User: Which surface of thioredoxin does this antibody Fv cover?

Target: MSEQIKNVSDASFEGDVLKSNQPVLVDYWAAWCGPCKMIAPILEEVASEYAGRLTVAKLNVDENQGTAAKYGIRGIPTLMLFKDGQAAATKVGALSKSQLTAFLDSAL

Starting Fv: VH: QVQLQESGPGLVKPSQTLSLTCSFSGFSVDDNTAYGGWIRQPSGKGLEWLAYIYFFDQKEYNPSLKSRLTISKDTSKNQVSLKITSVTAADTAVYFCARFDVYEHAYWGQGTLVTVSS VL: DIQMTQSTSSLSASVGDRVTITCRASQRIDRVLAWYQQKPGKAVKLLIYYTSRLQSGVPSRFSGSGSGTDYTLTISSLQQEDFATYFCQQNIKYPYTFGQGTKLEIK

Computed backbone of the complex, before any changes:
């Protein structure tokens, strides 16, 4: 279900991520990125399971180069957890579901 | 520096299993920022993607060959392997291993020729 | 499966020439296309990904363009080391398929 993962952009990032009243996990991705495709179903599961505690967002780095540059995104996928408008934790590379839930549970 | 070396049997008889190994140096097969792959090239023909193994836990296979392919990694030996079951003459090719990362680097080995012949 | 077609299998050119190699997909691939260079006895080299993004260390004489189903690789001034076979590959949908290759030969 589309509960789902929020698509964010350079224009919406401040409102949707930095000013969010929940923590936001941002997935930095691109269409050419194989590992990004492999984690997409895992992110949908997490968005459902953490509903009410976490917002899961995606940012296409090809369409939103300003935000990618601001946060120093050099490899994708990158998962970045935002809490209270600040980048609180970062993982570069793809994760299994158990690795992702461990990352979130330790950082939330 | 990342280096890749394919190792294979050279000659395999029809109906047998082809086993290939790619040894990595300068890089760990336990690195979530990377993935490995196998590509083959029959003589005088184009490249054919066979499989990817994502070092975090996932695999992709060419659907036309999926029932015959197994890709795996061995962390202790720092290797990626490919098996192809029930080989025929159509499996004669140069087999390349490759490593890709999240920074869009791509490294290929030199290739190893495998001939399937009676 | 998405078929990738390089209509020219062999192309002759001289050092200094501008060379264009074409690649057509059987359906739209949304610019998710790479170009590779293959020389005998050497490792295959990624030149370009996402249609036009140069890989690190690739000379600026290489460029890529295209959209939809039609893509090109251009070498603006051919050098001796550029004689090789060039393959396109789509990466949008598995199986990740390659074109048949275009061999660039010295005239």
């Amino acid at each position: 279900m589309s509960e789902q993962i929020k698509n964010v952009s350079d224009a919406s990032f401040e409102g949707d991520v930095l000013k969010s009243n929940q923590p936001v996990l941002v997935d930095y991705w691109a269409a050419w990125c194989g590992p990004c495709k492999m984690i997409a179903p895992i992110l949908e599961e997490v968005a459902s399971e953490y509903a009410g505690r976490l917002t899961v967002a995606k940012l296409n780095v090809d369409e939103n180069q300003g935000t990618a540059a601001k946060y120093g995104i050099r490899g994708i996928p990158t998962l970045m957890l935002f809490k209270d408008g600040q980048a609180a934790a970062t993982k570069v590379g793809a994760l299994s579901k158990s690795q992702l839930t461990a990352f979130l549970d330790s950082a939330l | 520096q990342v280096q890749l070396q394919e190792s294979g049997p050279g000659l395999v008889k029809p109906s047998q299993t082809l086993s290939l190994t790619c040894s990595f140096s300068g890089f760990s097969v336990d690195d979530n920022t990377a993935y490995g792959g196998w590509i083959r090239q029959p003589s005088g023909k184009g490249l054919e993607w066979l499989a990817y193994i994502y070092f975090f836990d996932q695999k992709e296979y060419n659907p036309s060959l999926k029932s015959r392919l197994t890709i795996s990694k061995d962390t202790s030996k720092n290797q990626v392997s490919l098996k192809i079951t029930s080989v025929t003459a159509a499996d004669t090719a140069v087999y390349f291993c490759a490593r890709f990362d999240v920074y869009e680097h791509a490294y290929w080995g030199q290739g190893t020729l495998v001939t399937v012949s009676s | 499966d998405i078929q990738m077609t390089q209509s020219t299998s062999s192309l002759s050119a001289s050092v200094g020439d501008r060379v264009t190699i074409t690649c057509r997909a059987s359906q739209r691939i949304d610019r998710v296309l790479a170009w590779y260079q293959q020389k005998p006895g050497k490792a295959v080299k990624l030149l370009i990904y996402y249609t036009s993004r140069l890989q690190s260390g690739v000379p600026s004489r290489f460029s890529g363009s295209g959209s939809g189903t039609d893509y090109t690789l251009t070498i603006s001034s051919l050098q001796q080391e550029d004689f090789a076979t060039y393959f396109c590959q789509q990466n949008i949908k598995y199986p990740y398929t390659f074109g048949q290759g275009t061999k660039l030969e010295i005239k």

Expert: It covers the area around the redox-active Cys-Gly-Pro-Cys motif. This takes in Trp32, the helical stretch from Gly34 to Ile39, and the loops at Arg74 to Ile76 and Ala94 to Ser96, with Asp62 to one side. The structures and all effects on binding come from a model that predicts complexes and assesses their interfaces, not from measurement.

Binder residues carry H: or L: for the heavy or light chain, and target residues have no prefix. Numbering runs sequentially along each chain rather than following an antibody scheme.

User: What does H:Y54M do in CDR-H2?

Expert: The modelled interface deteriorates. H:Tyr54 lies against Gly34, Pro35 and Met38, whereas methionine reaches only the latter two. A flat ring probably covers the start of this helix better than a narrow, flexible chain.

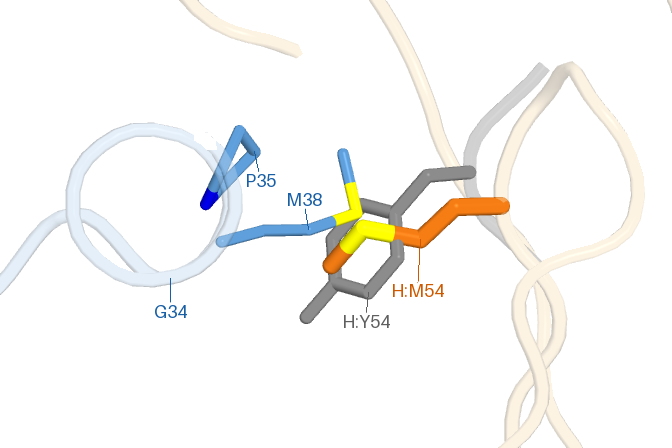
H:Y54M beside Gly34, Pro35 and Met38, with the old side chain gray, the new one orange and target residues blue. Dashes in these pictures mark polar contacts in a single prediction; some don't hold up in repeat predictions, and the text doesn't count them.

User: And H:T33D, in CDR-H1?

Expert: This mutant's modelled interface also deteriorates. H:Thr33 only grazes Val92 and Gly93, and aspartate makes no lasting contact. H:Val102 also loses its packing against Gly75. A charge without a partner may be costly so near the target.

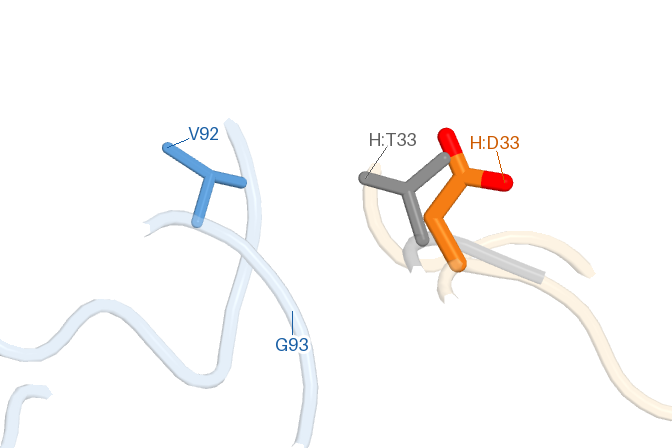
H:T33D with target Val92 and Gly93.

User: How does H:Y54K fare?

Expert: The modelled interface deteriorates sharply. No reliable pose emerges, so the lysine's contacts are unknown. Plausibly, the largely nonpolar patch under the tyrosine is a poor home for a charge.

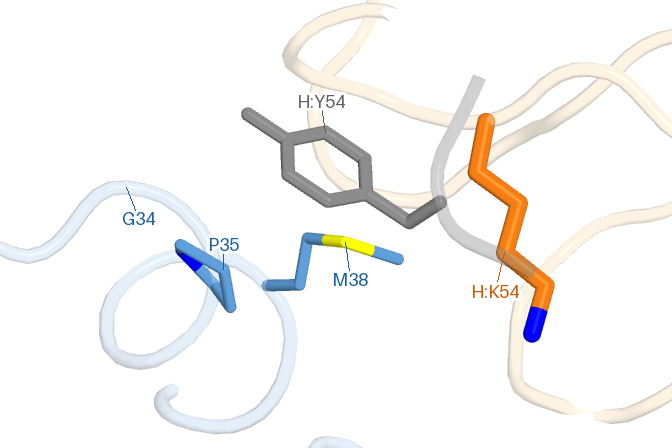
H:Y54K with target Gly34, Pro35 and Met38.

User: What about H:N32Y in CDR-H1?

Expert: It brings a large deterioration of the modelled interface. H:Asn32 hydrogen-bonds to Gln99 and to the backbone of Ala94, partly through its own backbone. The mutant cannot be placed with confidence, perhaps because a ring is too bulky where the main chains run so close.

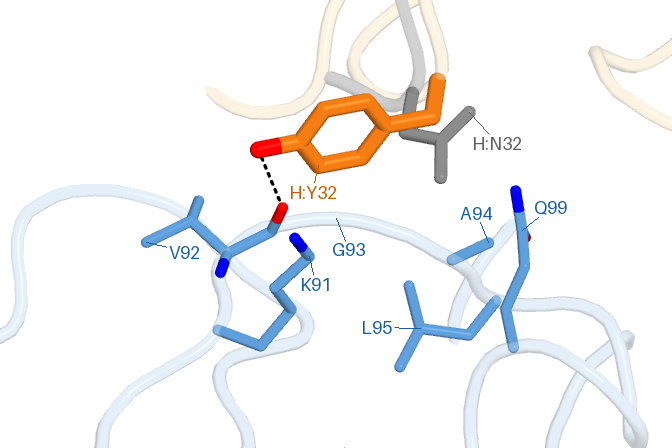
H:N32Y with target Lys91 to Leu95 and Gln99.

User: What happens with H:Y54W?

Expert: The modelled interface deteriorates. Tryptophan still covers Gly34, Pro35 and Met38, but packing is lost between H:Glu60 and Met38, H:Val102 and Gly75, and L:Tyr49 and Trp32. The larger ring may shift how the whole Fv sits.

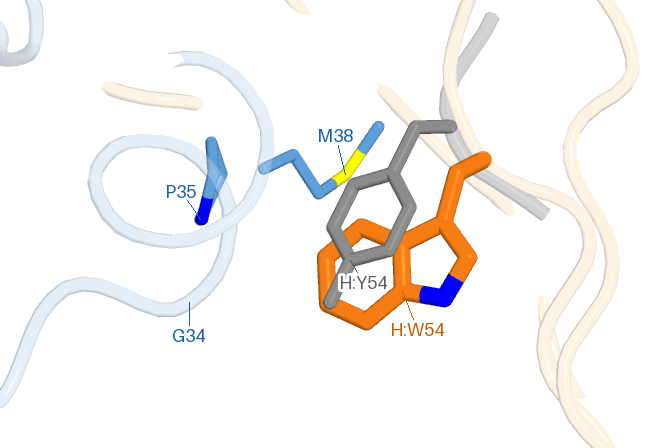
H:Y54W with target Gly34, Pro35 and Met38.

User: On the light chain, what does L:R53F do?

Expert: With this CDR-L2 swap, the modelled interface deteriorates. L:Arg53 forms a salt bridge with Asp62, while phenylalanine merely brushes Asp62 and Gln65. H:Phe56 gains packing against Gln99 and L:Tyr96 a hydrogen bond to Lys37, but these apparently do not make up for the lost charge pair.

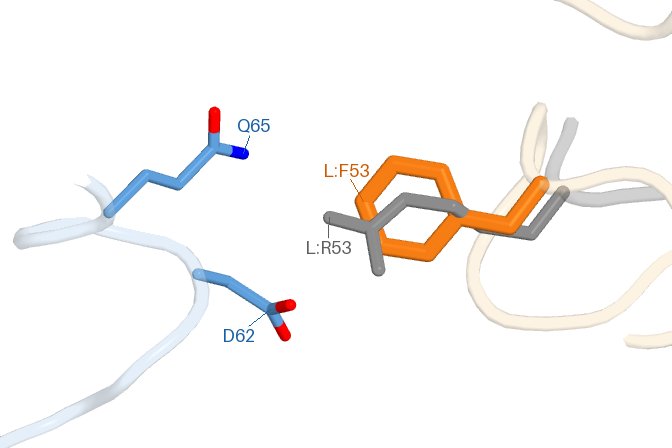
L:R53F with target Asp62 and Gln65.

User: And L:Y50R, in the same loop?

Expert: The modelled interface improves, and this mutant replaces the starting Fv as the working design. L:Tyr50 rests against Trp32 and Asp62. Arginine keeps the Trp32 contact and forms a salt bridge with Asp62, so its long chain and charged tip seem to suit both neighbours.

Elsewhere, H:Glu60 trades packing against Met38 for a salt bridge with Lys37, while H:Val102 leaves Gly75 and L:Tyr49 leaves Trp32.

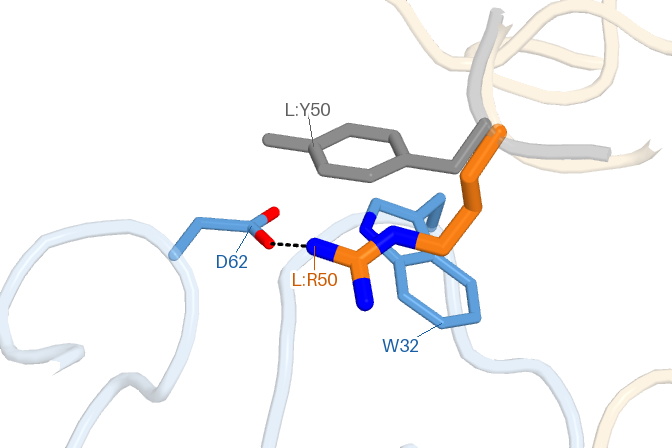
L:Y50R with target Trp32 and Asp62, the old binder laid onto the new pose.

User: From there, what does L:R50Q give?

Expert: Relative to the new working design, the modelled interface deteriorates. Glutamine still touches Trp32 but cannot form the salt bridge with Asp62, which suggests that arginine's charge matters.

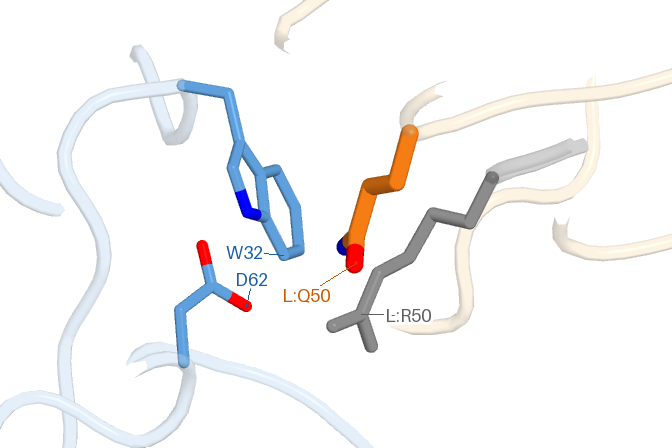
L:R50Q with target Trp32 and Asp62.

User: How does H:N32D turn out?

Expert: The modelled interface deteriorates. Aspartate keeps the main-chain pairing with Ala94 and gains a salt bridge with Lys91, but loses the other hydrogen bond to Ala94's backbone. Unlike asparagine, its side chain cannot donate a hydrogen bond, and its charge may sit badly near backbone carbonyls.

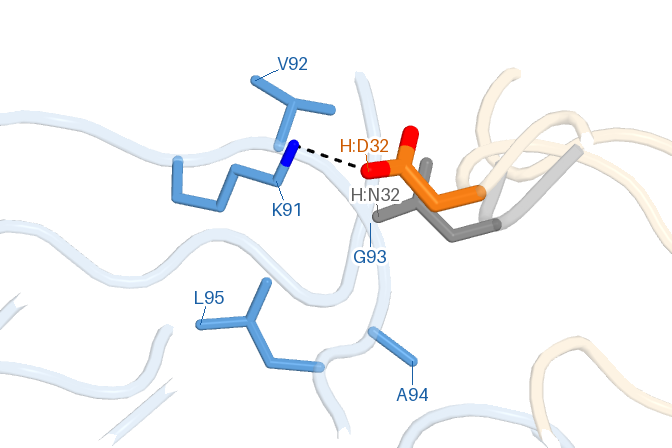
H:N32D with target Lys91 to Leu95.

User: What about H:Y35R, in CDR-H1?

Expert: Here the modelled interface deteriorates severely. H:Tyr35 sits against Pro35, a common pairing of aromatic ring and proline. Arginine yields no trustworthy pose, possibly because it puts a charge in place of that nonpolar contact.

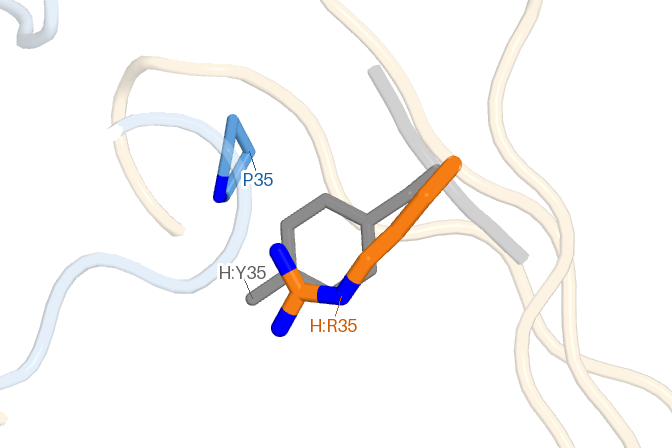
H:Y35R with target Pro35.

User: And L:V32S, in CDR-L1?

Expert: The modelled interface deteriorates. Valine and serine both contact Trp32, so the contacts alone do not explain it. Serine may simply offer the indole ring less nonpolar surface.

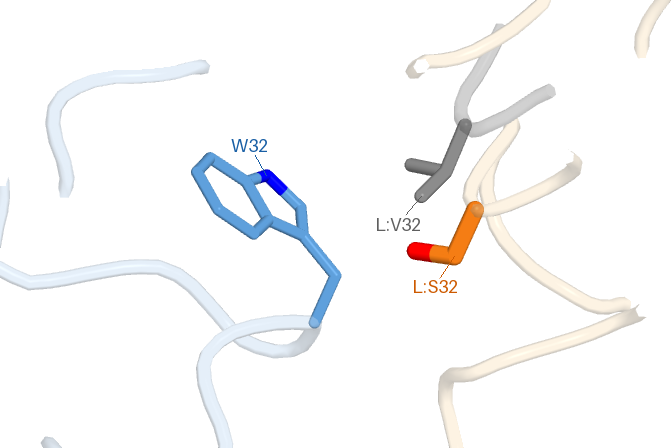
L:V32S with target Trp32.

User: What does L:R50E do?

Expert: It makes the modelled interface deteriorate steeply. Packing against Trp32 survives, but a negative charge now lies beside Asp62 and probably repels it. H:Tyr54 loses Gly34, and H:Glu60 loses its salt bridge with Lys37. L:Arg53 pairs with Asp62 and H:Thr33 meets Val92, without rescuing the mutant.

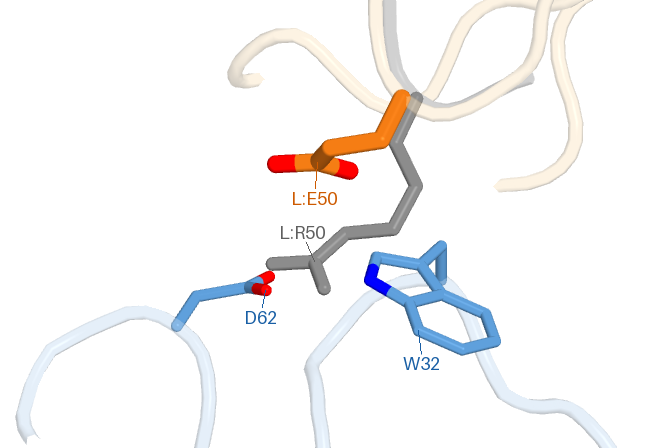
L:R50E with target Trp32 and Asp62, the old binder superimposed on the new pose.

User: How about L:Y96F, in CDR-L3?

Expert: The modelled interface deteriorates. Tyrosine makes only glancing contact with Lys37, and phenylalanine has no steady partner. The salt bridge from H:Glu60 to Lys37 disappears, although H:Thr33 gains packing against Val92. The hydroxyl may help hold the lysine in position.

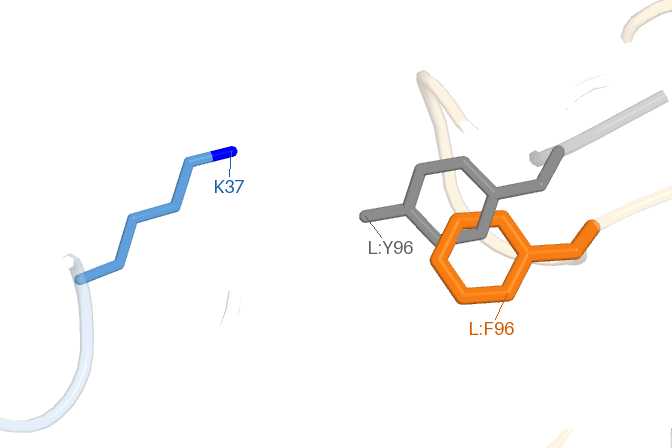
L:Y96F with target Lys37.

User: What comes of H:Y35L?

Expert: The modelled interface deteriorates greatly, with no dependable pose. Since leucine is nonpolar, hydrophobicity alone seems insufficient against Pro35. Tyrosine's shape or reach probably matters too.

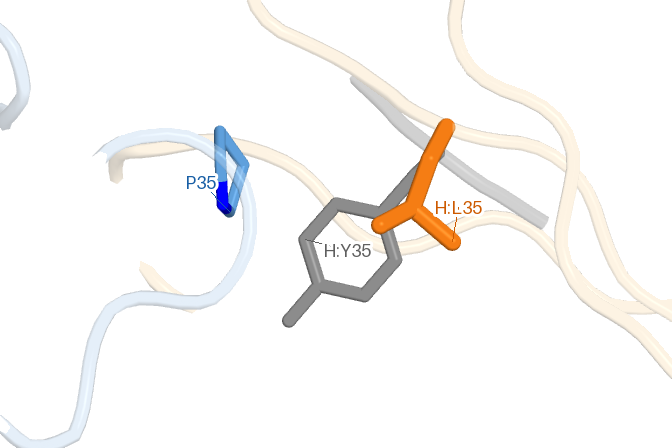
H:Y35L with target Pro35.

User: And H:V102F, in CDR-H3?

Expert: This swap also causes a large deterioration of the modelled interface. In the working design, H:Val102 nestles against Pro35 and Ile76 and makes a main-chain hydrogen bond with Ile76. The mutant's placement is uncertain, but a phenyl ring could force those backbones apart.

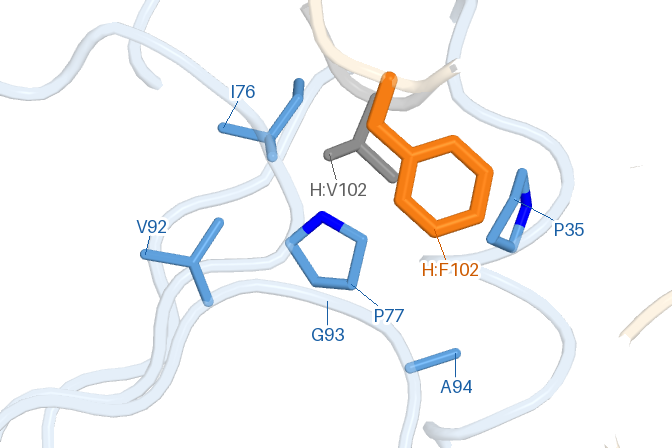
H:V102F with target Pro35, Ile76, Pro77 and Val92 to Ala94.

User: What does H:N32G do?

Expert: The modelled interface is essentially unchanged, and the working design keeps asparagine. Glycine retains the main-chain pairing with Ala94 and drops the additional hydrogen bond. That bond therefore looks dispensable, suggesting that aspartate's problem is charge and tyrosine's is bulk.

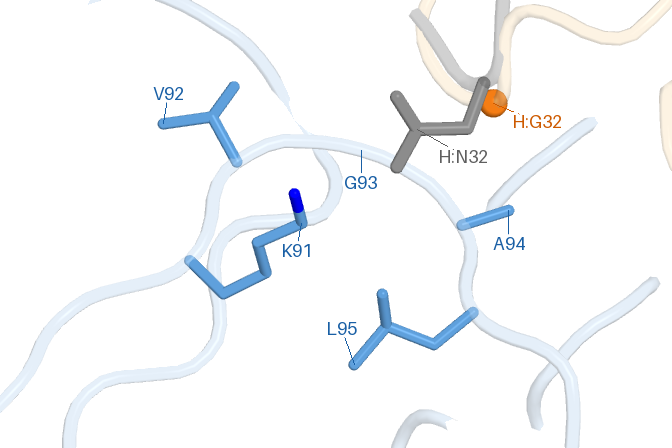
H:N32G with target Lys91 to Leu95.

User: How does H:F56M fare, in CDR-H2?

Expert: The modelled interface improves greatly, and the swap joins the working design. H:Phe56 lies against Ala94, Leu95 and Ser96. Methionine gives up Ala94, keeps the other two and reaches Ile42, perhaps because a flexible chain fits between helix and loop better than a rigid ring. H:Gln58 also gains a hydrogen bond to the backbone of Met38, and H:Glu60 packs against Met38 again.

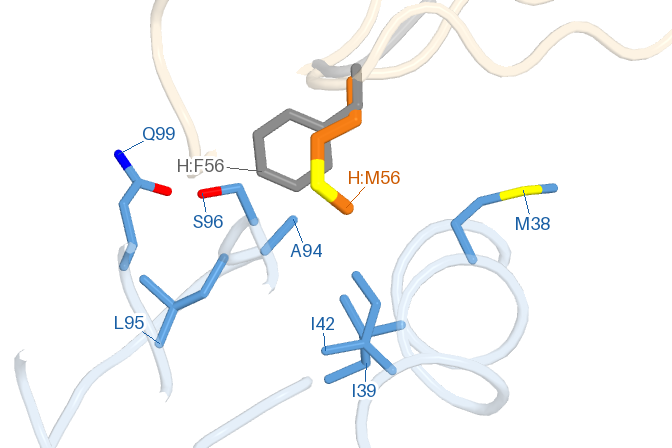
H:F56M with target Met38, Ile39, Ile42, Ala94 to Ser96 and Gln99.

User: Which design comes out best overall?

Expert: The one carrying L:Y50R+H:F56M, whose modelled interface is confidently predicted and much improved over the start.

Its sequence: VH: QVQLQESGPGLVKPSQTLSLTCSFSGFSVDDNTAYGGWIRQPSGKGLEWLAYIYFMDQKEYNPSLKSRLTISKDTSKNQVSLKITSVTAADTAVYFCARFDVYEHAYWGQGTLVTVSS VL: DIQMTQSTSSLSASVGDRVTITCRASQRIDRVLAWYQQKPGKAVKLLIYRTSRLQSGVPSRFSGSGSGTDYTLTISSLQQEDFATYFCQQNIKYPYTFGQGTKLEIK

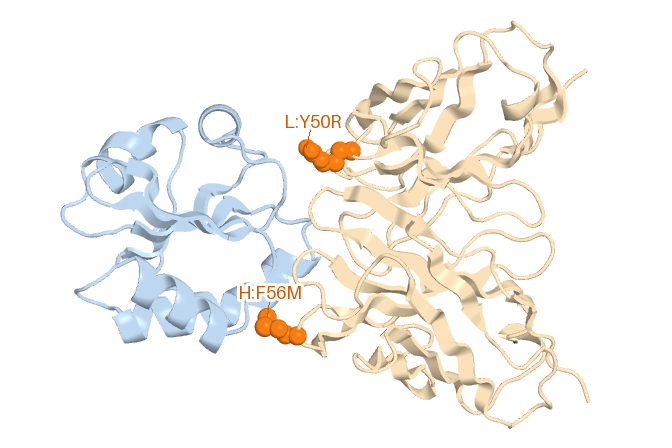
The final complex, with the target pale blue, the binder pale orange and the side chains changed by L:Y50R+H:F56M as orange spheres.

User: So what does this target want from a binder?

Expert: The predictions favor a close, mostly nonpolar fit anchored by backbone hydrogen bonds. H:Tyr35 and H:Tyr54 cover the surface around Pro35, and tyrosine beats every replacement tried at either position. Flexible H:Met56 reaches Ile42 and Leu95, while nonpolar L:Val32 suits Trp32. Compact residues seem best for the backbone pairings: H:Val102 with Ile76, and H:Asn32, or glycine there, with Ala94.

They also favor complementary charges nearby. H:Glu60 pairs with Lys37, apparently helped by L:Tyr96, and L:Arg50 and L:Arg53 are preferred near Asp62. In the final model, however, L:Arg50 shows only its Trp32 packing, so positive charge in that area is a safer lesson than any fixed salt bridge.

The predictions argue against bulky rings at the backbone pairings, charged side chains over Pro35, and acidic ones facing Asp62 or the stretch from Val92 to Ala94.